# A two-helix minibinder for archaeal ribonuclease P protein component 2

The target is ribonuclease P protein component 2 from a Candidatus Bathyarchaeota archaeon: MPIKRESFRYLLLKIIIKNNIELNKEKLQSALLNSILTLFGEVGLVESKFKLLIFNQEKNLAIVKCAKNFLNNFRAAIALITNLNGKPALIFIVKASGTIKSIKKPLLSPHSFNQEKNNKQQKNK

The starting design is a minibinder of 67 residues: SEEEEEELEEKFDKKHRKSQKKFEKAVEEGDDEEAAEIQREAILAVFLELLEIIRRRRRRREEEEEQ

The two are predicted to dock like this:
């Protein structure tokens, strides 16, 4: 069998919940981890390479990194999260990408976006 | 092919964005039965989508073995 190099996906998640005052990165992390553990066990969690990178509470957006081959399993894990902090919730993937740059656009200010563009131009020279 | 799977995944994600808007409205209106129904439909949809991806991967593997 050929040996495959592991590749990653960055996922922009939207969390729909009425009044998210008590939702934070740690609580979202626990809900995601518990769902992955429930469905796939500790071995699955390790294989997922799951990492919650960013949670923006004001926009209810999050960025997650996972192994490319776990993306569809991750869809199952988030679909089963129907409650957060005792309130009905729905989590869905807005965008999936092999690069974090394309995923961060909805969260970044125009100022930060311009800075990344200038760095790439200098590197190419 | 990976390109066909990525197109399917984009189609599935677009469908789920529609469900997101319906869920938001149901929650804002306090329609708990509708919100729960949308959640159940989203769960079913995700699992059916996973089965479709698995079936396509098996079919491709079988075709490669016949060649």
């Amino acid at each position: 069998m050929p040996i495959k190099r592991e590749s990653f996906r960055y996922l922009l998640l939207k969390i729909i919940i009425k009044n998210n005052i008590e939702l934070n990165k740690e609580k979202l992390q626990s809900a995601l981890l518990n769902s992955i553990l429930t469905l796939f066990g500790e071995v699955g969690l390790v294989e997922s390479k799951f990492k919650l990178l960013i949670f923006n509470q004001e926009k209810n957006l999050a960025i997650v990194k996972c192994a490319k081959n776990f993306l569809n399993n991750f869809r199952a894990a988030i679909a089963l999260i129907t409650n957060l902090n005792g309130k009905p919730a729905l989590i869905f993937i807005v965008k999936a990408s092999g690069t974090i740059k394309s995923i961060k656009k909805p969260l970044l200010s125009p100022h930060s976006f311009n800075q990344e563009k200038n760095n790439k131009q200098q590197k190419n020279k | 092919s990976e390109e066909e799977e990525e197109e399917l995944e984009e189609k599935f994600d677009k469908k789920h964005r529609k469900s997101q808007k319906k869920f938001e409205k149901a929650v804002e209106e306090g329609d708990d039965e509708e919100a729960a129904e949308i959640q159940r439909e989203a769960i079913l949809a995700v699992f059916l989508e996973l089965l479709e991806i698995i079936r396509r991967r098996r079919r491709r593997r079988e075709e490669e073995e016949e060649q």

The site spans a helical face of the target and the strands beside it. The helical face presents K68, N72, R75, A76, A79 and L80. The strands supply R9, I16, L90 and F92, and nearby loops add K18, T82, P88 and A89. The binder's first helix runs from the target's charged residues toward the hydrophobic strand surface, and its second returns along the helical face.

Nothing here is measured in a laboratory: the structures are predicted, and every effect is judged from a computed assessment of the interface. Each mutant is made from the running best and compared with it, beginning with the starting design.

## The helical face and its neighboring loops

What happens when the binder changes from L to Q at position 50, in its second helix? The mutation is predicted to impair binding. L50 rests against the target's N72, and Q50 does the same. An amide beside an asparagine could form a hydrogen bond, but none appears in this model. The contacts do not explain the decline, though an unpaired polar group may carry a cost in this setting.

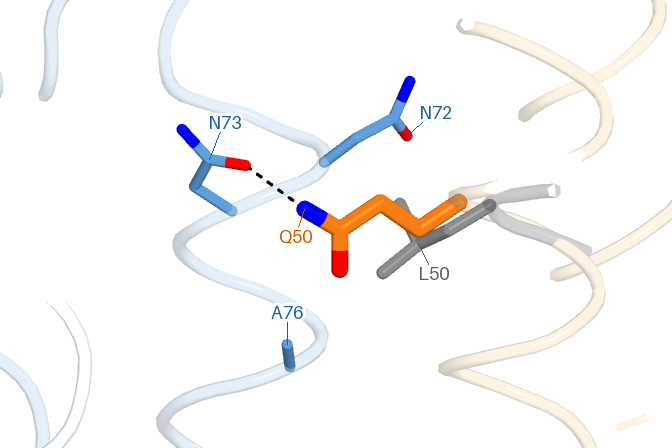
L to Q at binder position 50, with the old side chain in gray, the new one in orange, and target residues N72, N73 and A76 in blue. Each close-up shows one of several predicted models, with close polar atoms joined by dashes; a bond that most other predictions lack is treated as absent in the text.

How does the binder fare with E to D at position 9, R to T at position 17 and V to I at position 46? Computed binding goes down. In the first helix, D9 keeps the salt bridge to the target's R75 and meets L71, but lacks the hydrogen bond that E9 makes to N72. R17 lies against the target's F92 and hydrogen-bonds to the backbone of V94, whereas T17 finds no lasting partner. In the second helix, I46 keeps the target's A79 but loses R75.

New contacts from binder E5 to target K68 and from binder F12 to target R75 do not make up the difference. Shorter reach at positions 9 and 17 is a plausible cause, but the three effects cannot be separated.

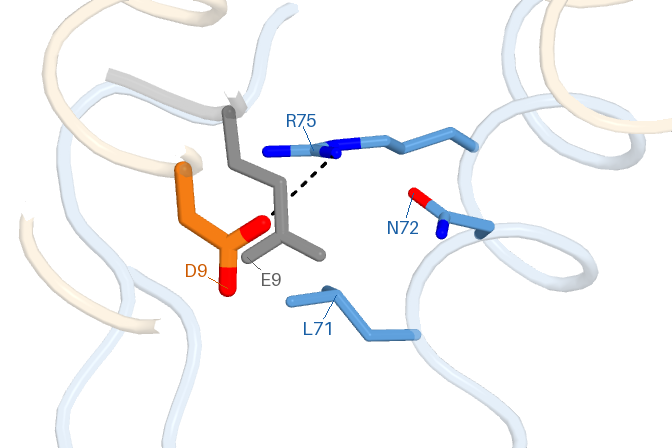
E to D at binder position 9, with target residues L71, N72 and R75.

What about D to Y at position 13, Q to E at position 39 and F to Q at position 47? This mutant is strongly disfavored by the calculation. It cannot be placed reliably on the target, so only the old contacts offer clues.

Binder D13 forms a salt bridge with the target's R75, which tyrosine cannot do. Binder Q39 hydrogen-bonds to the target backbone at T82 and A89, and glutamate lacks its donor group. Binder F47 covers the target's A76 and L80, a nonpolar patch that probably suits glutamine poorly. Any of these mutations could contribute.

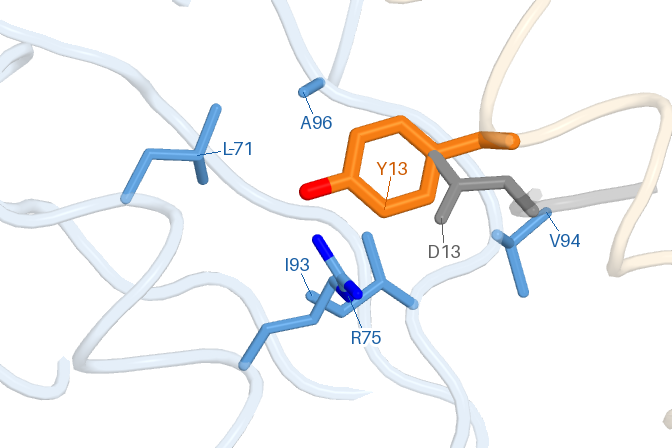
D to Y at binder position 13, with target residues L71, R75, I93, V94 and A96.

What does one added hydroxyl do, with F to Y at position 23 in the first helix? It is predicted to be harmful. F23 nestles among the target's I16, P88, A89 and L90, while Y23 keeps only I16 and L90. Elsewhere, binder I43 loses the target's L80, although binder V46 gains A76 and binder R57 reaches the backbone of N69. The likely reading is that this nonpolar niche accommodates the bare ring more easily than a longer one with a polar tip.

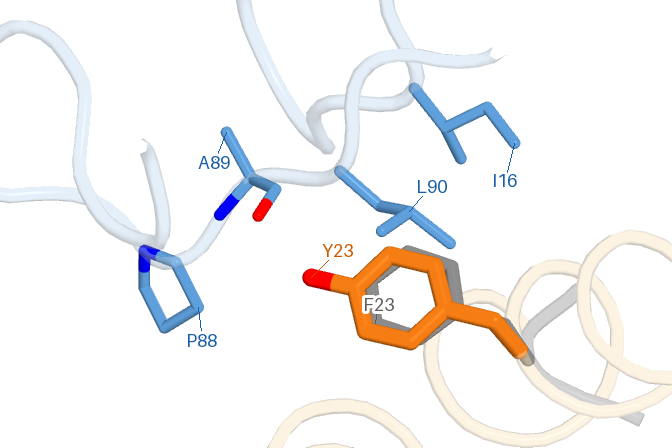
F to Y at binder position 23, with the old binder overlaid on the new pose beside target residues I16, P88, A89 and L90.

What follows from E to A at position 6, E to D at position 9 and F to R at position 47? Computed binding drops sharply, and no dependable arrangement of the complex emerges. Alanine cannot keep the salt bridge from binder E6 to target R9, and aspartate shortens the side chain that reaches the target's N72 and R75. Arginine brings a charge to the position facing the target's A76 and L80. This is another large loss involving a polar replacement for F47, which is suggestive, though neither mutant isolates it.

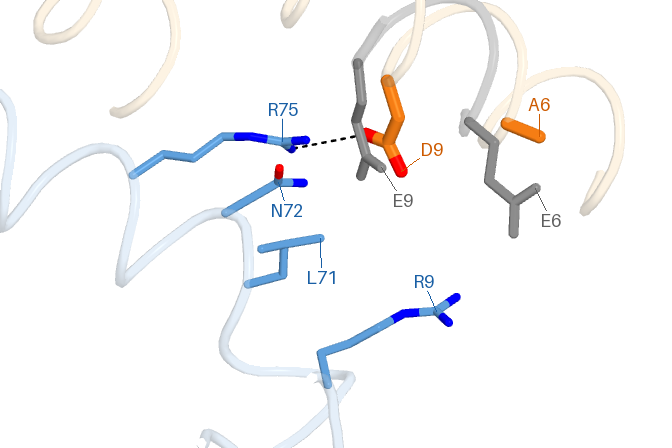
E to D at binder position 9 and E to A at position 6, with target residues R9, L71, N72 and R75.

How does the second helix take V to E at position 46, F to I at position 47 and I to L at position 53? Together they are predicted to impair binding. E46 retains valine's contacts with the target's R75 and A79 and adds a salt bridge to R75. However, I47 only grazes the target's A76, where F47 covers both A76 and L80, and L53 merely brushes N72 and R75, where I53 sits against N72.

The whole binder shifts, bringing its F12 onto the target's R75 and I93 and its Q39 onto L90. These gains seem insufficient to repay the looser fit along the helical face.

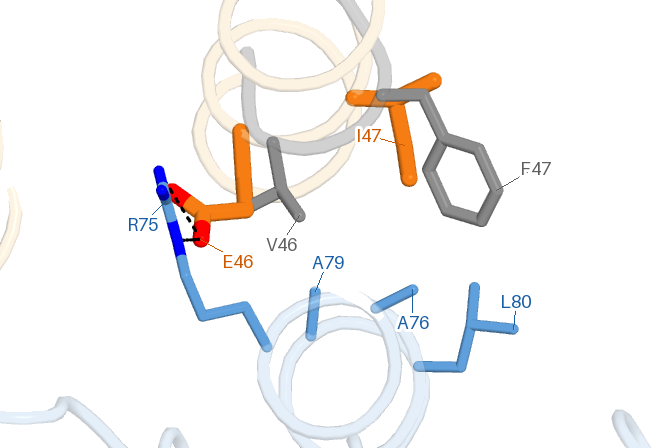
V to E at binder position 46 and F to I at position 47, with target residues R75, A76, A79 and L80.

What should we expect from E to W at position 24, Q to H at position 39 and L to Q at position 50? The combination is predicted to be very harmful, and the binder's placement is too uncertain to read new contacts. In the running best, E24 lies against the target's I16 and L50 against N72, while Q39 bonds to the backbone of T82 and A89. Tryptophan may be too bulky, and histidine may not reproduce glutamine's hydrogen-bond geometry. Q50 alone gives a smaller loss, so at least one of its companions probably adds to the damage.

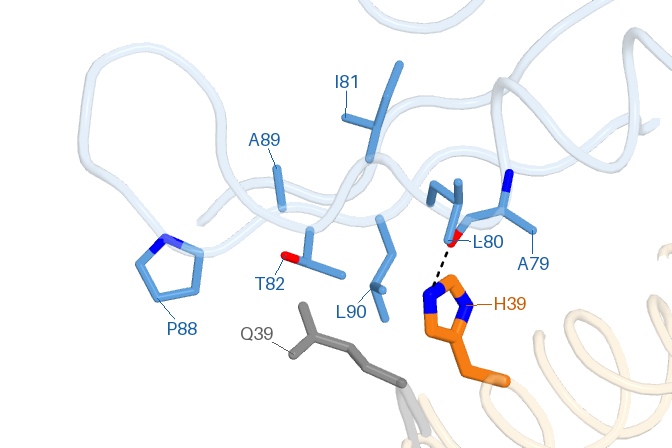
Q to H at binder position 39, with target residues including T82, P88, A89 and L90.

Which way does the design move with E to D at position 2, Q to T at position 20 and F to W at position 47? The calculation disfavors it. Binder E2 forms a salt bridge with the target's K68, which the shorter D2 hardly reaches. T20 keeps glutamine's contacts with the target's I16 and F92 and adds L90, and W47 covers A76 and L80 as phenylalanine does. The lost salt bridge is the visible cost, though threonine's weak preference for helices could also matter.

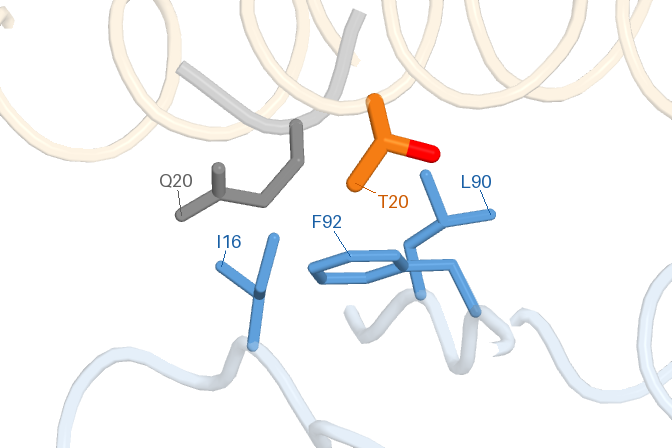
Q to T at binder position 20, with target residues I16, L90 and F92.

And what of E to I at position 9, I to W at position 43 and L to V at position 50? The set is predicted to be harmless, with no clear gain. I9 trades glutamate's polar bonds to the target's N72 and R75 for packing against L71 and R75, while binder E49 picks up a salt bridge to R75. W43 covers the target's A79 and L80 just as isoleucine does. V50 stays against the target's N72, adds a backbone hydrogen bond to it and meets A76, which binder F47 loses.

Gains and losses may cancel, and position 9 apparently need not be acidic. The starting design remains the running best.

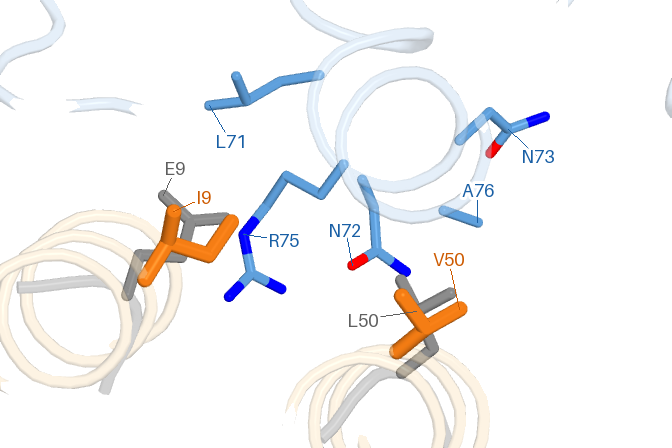
L to V at binder position 50 and E to I at position 9, with target residues L71, N72, N73, R75 and A76.

## The strand surface and the patch around N72

What comes of Q to M at position 20, in the first helix? Computed binding goes up. Both side chains lie against the target's I16 and F92, so the partners are unchanged. Methionine offers similar reach with a nonpolar end, which probably suits these hydrophobic residues better than an amide that must shed water. This mutant becomes the running best.

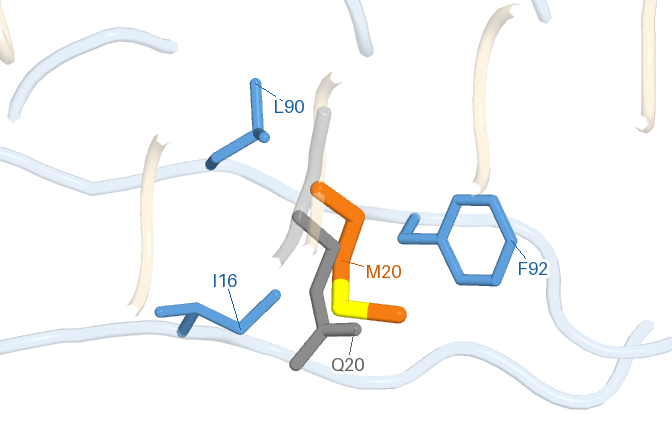
Q to M at binder position 20, with target residues I16, L90 and F92.

With M20 in place, what do E to F at position 9, S to Y at position 19 and L to Q at position 50 bring? They are predicted to improve binding, and all three are carried forward. In the M20 design, E9 has no consistent partner, whereas F9 lies against the target's N72 and R75. Y19, like serine, only skims the target's L90. Q50 replaces leucine's packing against the target's N72 and A76 with hydrogen bonds to the backbone and side chain of N72. Binder V46 loses touch with R75.

Recall that Q50 alone is disfavored in the starting design. Its amide now has partners, which may make it useful, or the other mutations may simply outweigh its cost.

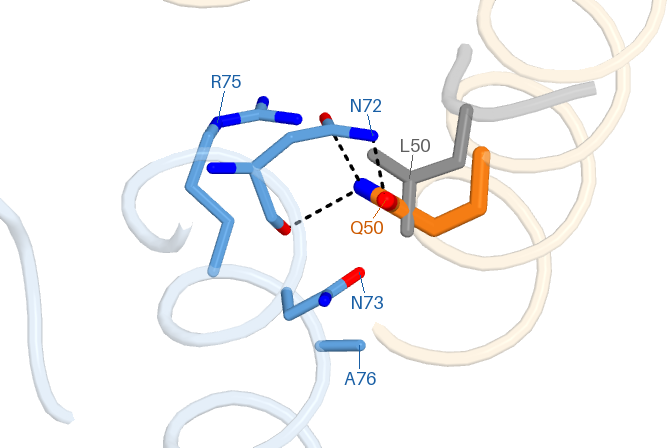
L to Q at binder position 50, with target residues N72, N73, R75 and A76.

How does the first helix respond to F to W at position 12, V to W at position 27 and E to Q at position 28? Computed binding falls steeply. W12 reaches the target's R75, where F12 has no stable contact, and W27 adds the target's I16 to valine's contact with K18. Position 28 stays unengaged.

Binder E6 gains salt bridges to the target's R9 and K68, and binder F9 gains L71. Yet binder H16 and R17 both leave the target's F92, and binder M20 leaves I16. The larger rings may lever the middle of the helix off the strands, at a cost that added contacts elsewhere cannot cover.

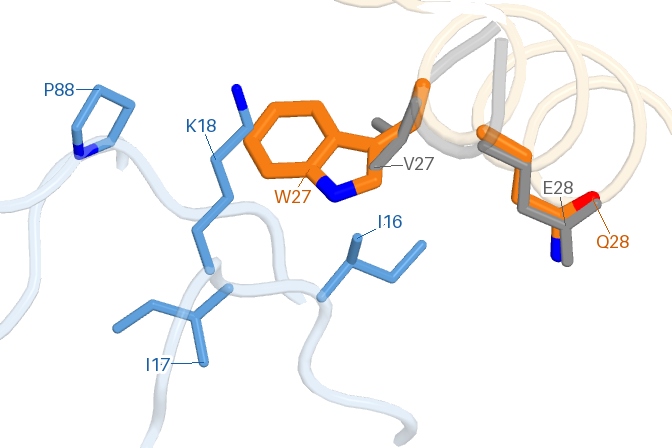
V to W at binder position 27 and E to Q at position 28, with the old binder overlaid on the new pose beside target residues I16, I17, K18 and P88.

What does Q to M do at position 39, in the second helix? It is disfavored by the calculation. M39 touches the target's T82, P88 and L90, but gives up glutamine's hydrogen bonds to the backbone of T82 and A89. Binder H16 and R17 lose the target's F92 and binder F23 loses P88, while binder Y19 gains F92 and binder M20 gains the target's K14.

Compare position 20, where the same exchange is favored. There glutamine only packs, whereas here its amide bonds to the target's backbone and probably helps hold the binder in register.

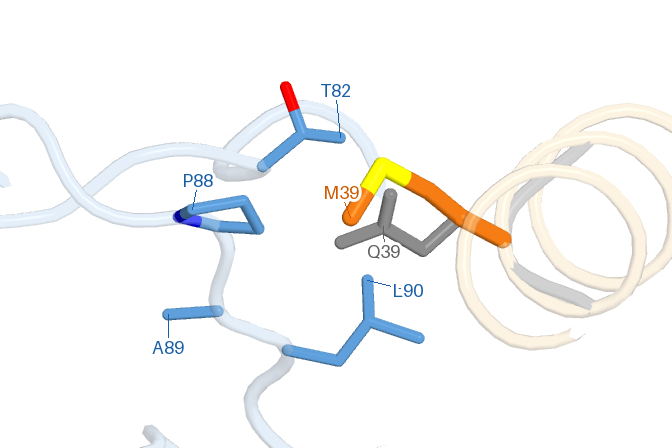
Q to M at binder position 39, with the old binder overlaid on the new pose beside target residues T82, P88, A89 and L90.

## Around F92 and beyond the rim of the site

Where do E to D at position 6, R to M at position 17 and I to V at position 38 lead? This mutant is favored by the calculation and becomes the running best. D6 forms a salt bridge with the target's R9, while E6 has no steady partner in the preceding design. M17 keeps arginine's contact with the target's F92 without the charge, and V38 lightly brushes L90, where I38 makes no lasting contact.

Binder F9, D13 and I43 gain contacts with the target's L71, I93 and A79 respectively, although binder Q50 loses its bond to the backbone of N72. The salt bridge and a less polar neighbor for F92 are both plausible contributors, but neither is tested alone.

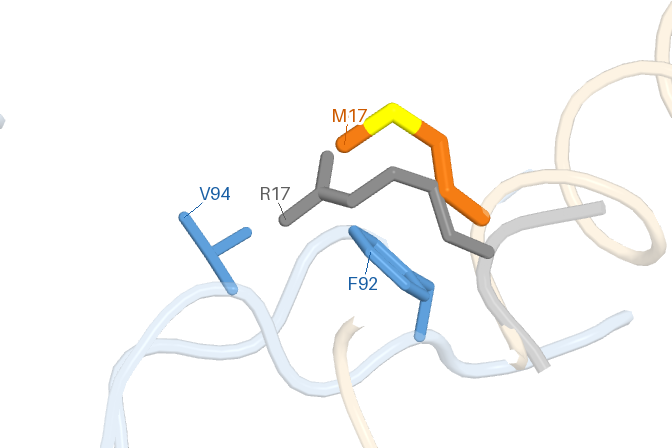
R to M at binder position 17, with target residues F92 and V94.

What is the effect of R to M at position 60, toward the end of the second helix? Computed binding stays about level. Neither side chain holds a contact with the target, which probably explains why removing the charge matters so little. The running best keeps R60.

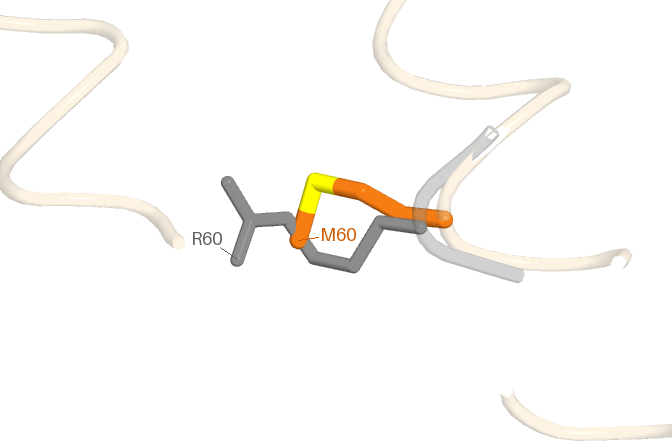
R to M at binder position 60, with no target residue near enough to draw.

How about H to F at position 16, in the middle of the first helix? The mutation is predicted to impair binding severely. Both rings lie against the target's F92, so the local contact does not explain the loss. Farther away, binder E49 loses its salt bridge to the target's R75 and binder Q50 loses a backbone hydrogen bond with N72, while binder D6 gains a salt bridge to K68. Histidine's smaller, polar ring may permit a seating of both helices that phenylalanine disturbs.

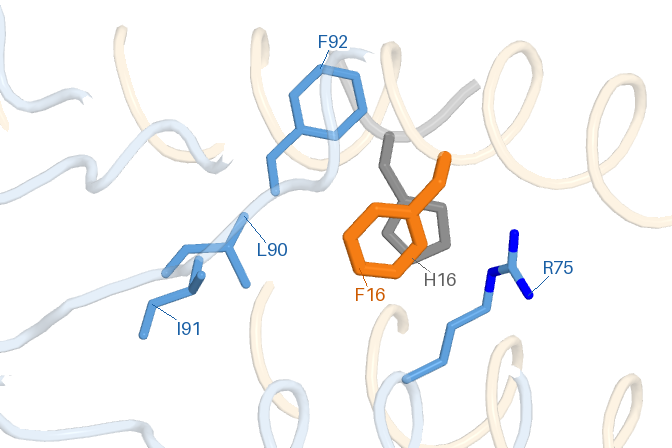
H to F at binder position 16, with target residues R75, L90, I91 and F92.

What changes with K to R at position 14, also in the first helix? It is predicted to be harmless, leaving binding about the same. The positive charge is preserved, and neither residue engages the target consistently. The running best keeps K14.

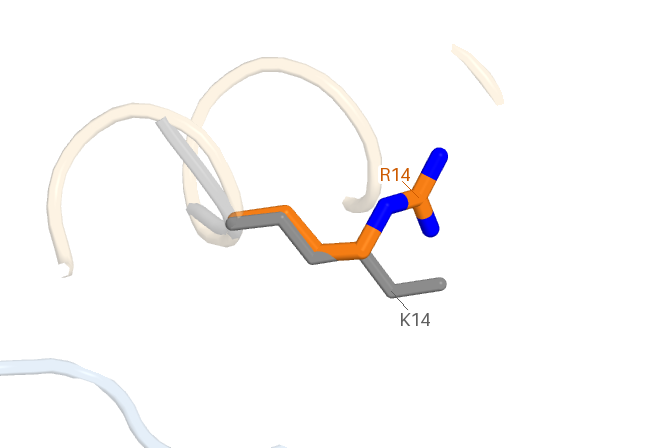
K to R at binder position 14, with no target residue close enough to appear.

## The whole interface

The best design overall carries D6, F9, M17, Y19, M20, V38 and Q50, and is predicted to bind far better than the start, with a confidently modelled interface. Its sequence is: SEEEEDELFEKFDKKHMKYMKKFEKAVEEGDDEEAAEVQREAILAVFLEQLEIIRRRRRRREEEEEQ

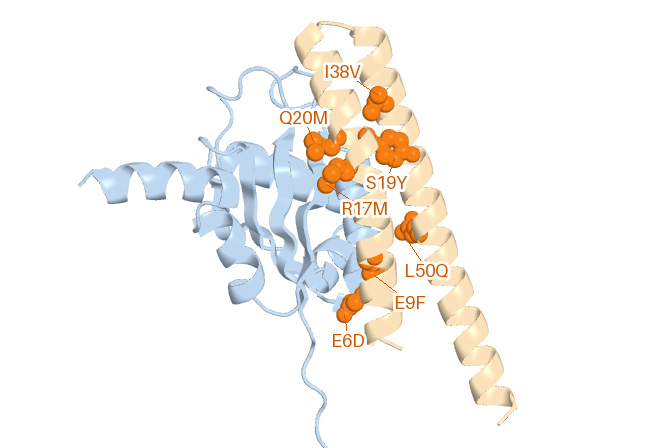
The final complex, with the target in pale blue, the binder in pale orange and the side chains that differ from the start as orange spheres.

So what does this target want from a binder? Over its I16, L90 and F92, the predictions favor nonpolar side chains of fitting size. Single mutations support methionine at binder position 20 and phenylalanine at 23, while methionine at 17 is favored as part of a group. At position 16, however, histidine is strongly preferred to phenylalanine.

At the target's T82 and A89, the predictions favor a side chain that can hydrogen-bond to the backbone, as binder Q39 does. Over the target's A76, A79 and L80, they favor keeping a hydrophobic face, supplied by binder I43, V46 and F47. Around the target's N72 and R75, the favored combination is an aromatic ring at binder position 9, acids at 13 and 49, and glutamine at 50, whose value may depend on its surroundings. An aspartate at binder position 6 pairs with the target's R9.

The predictions argue against tyrosine at binder position 23, phenylalanine at 16 and removing the amide at 39. With less certainty, because the mutations come in groups, they also argue against polar residues at 47 and the pair of tryptophans at 12 and 27.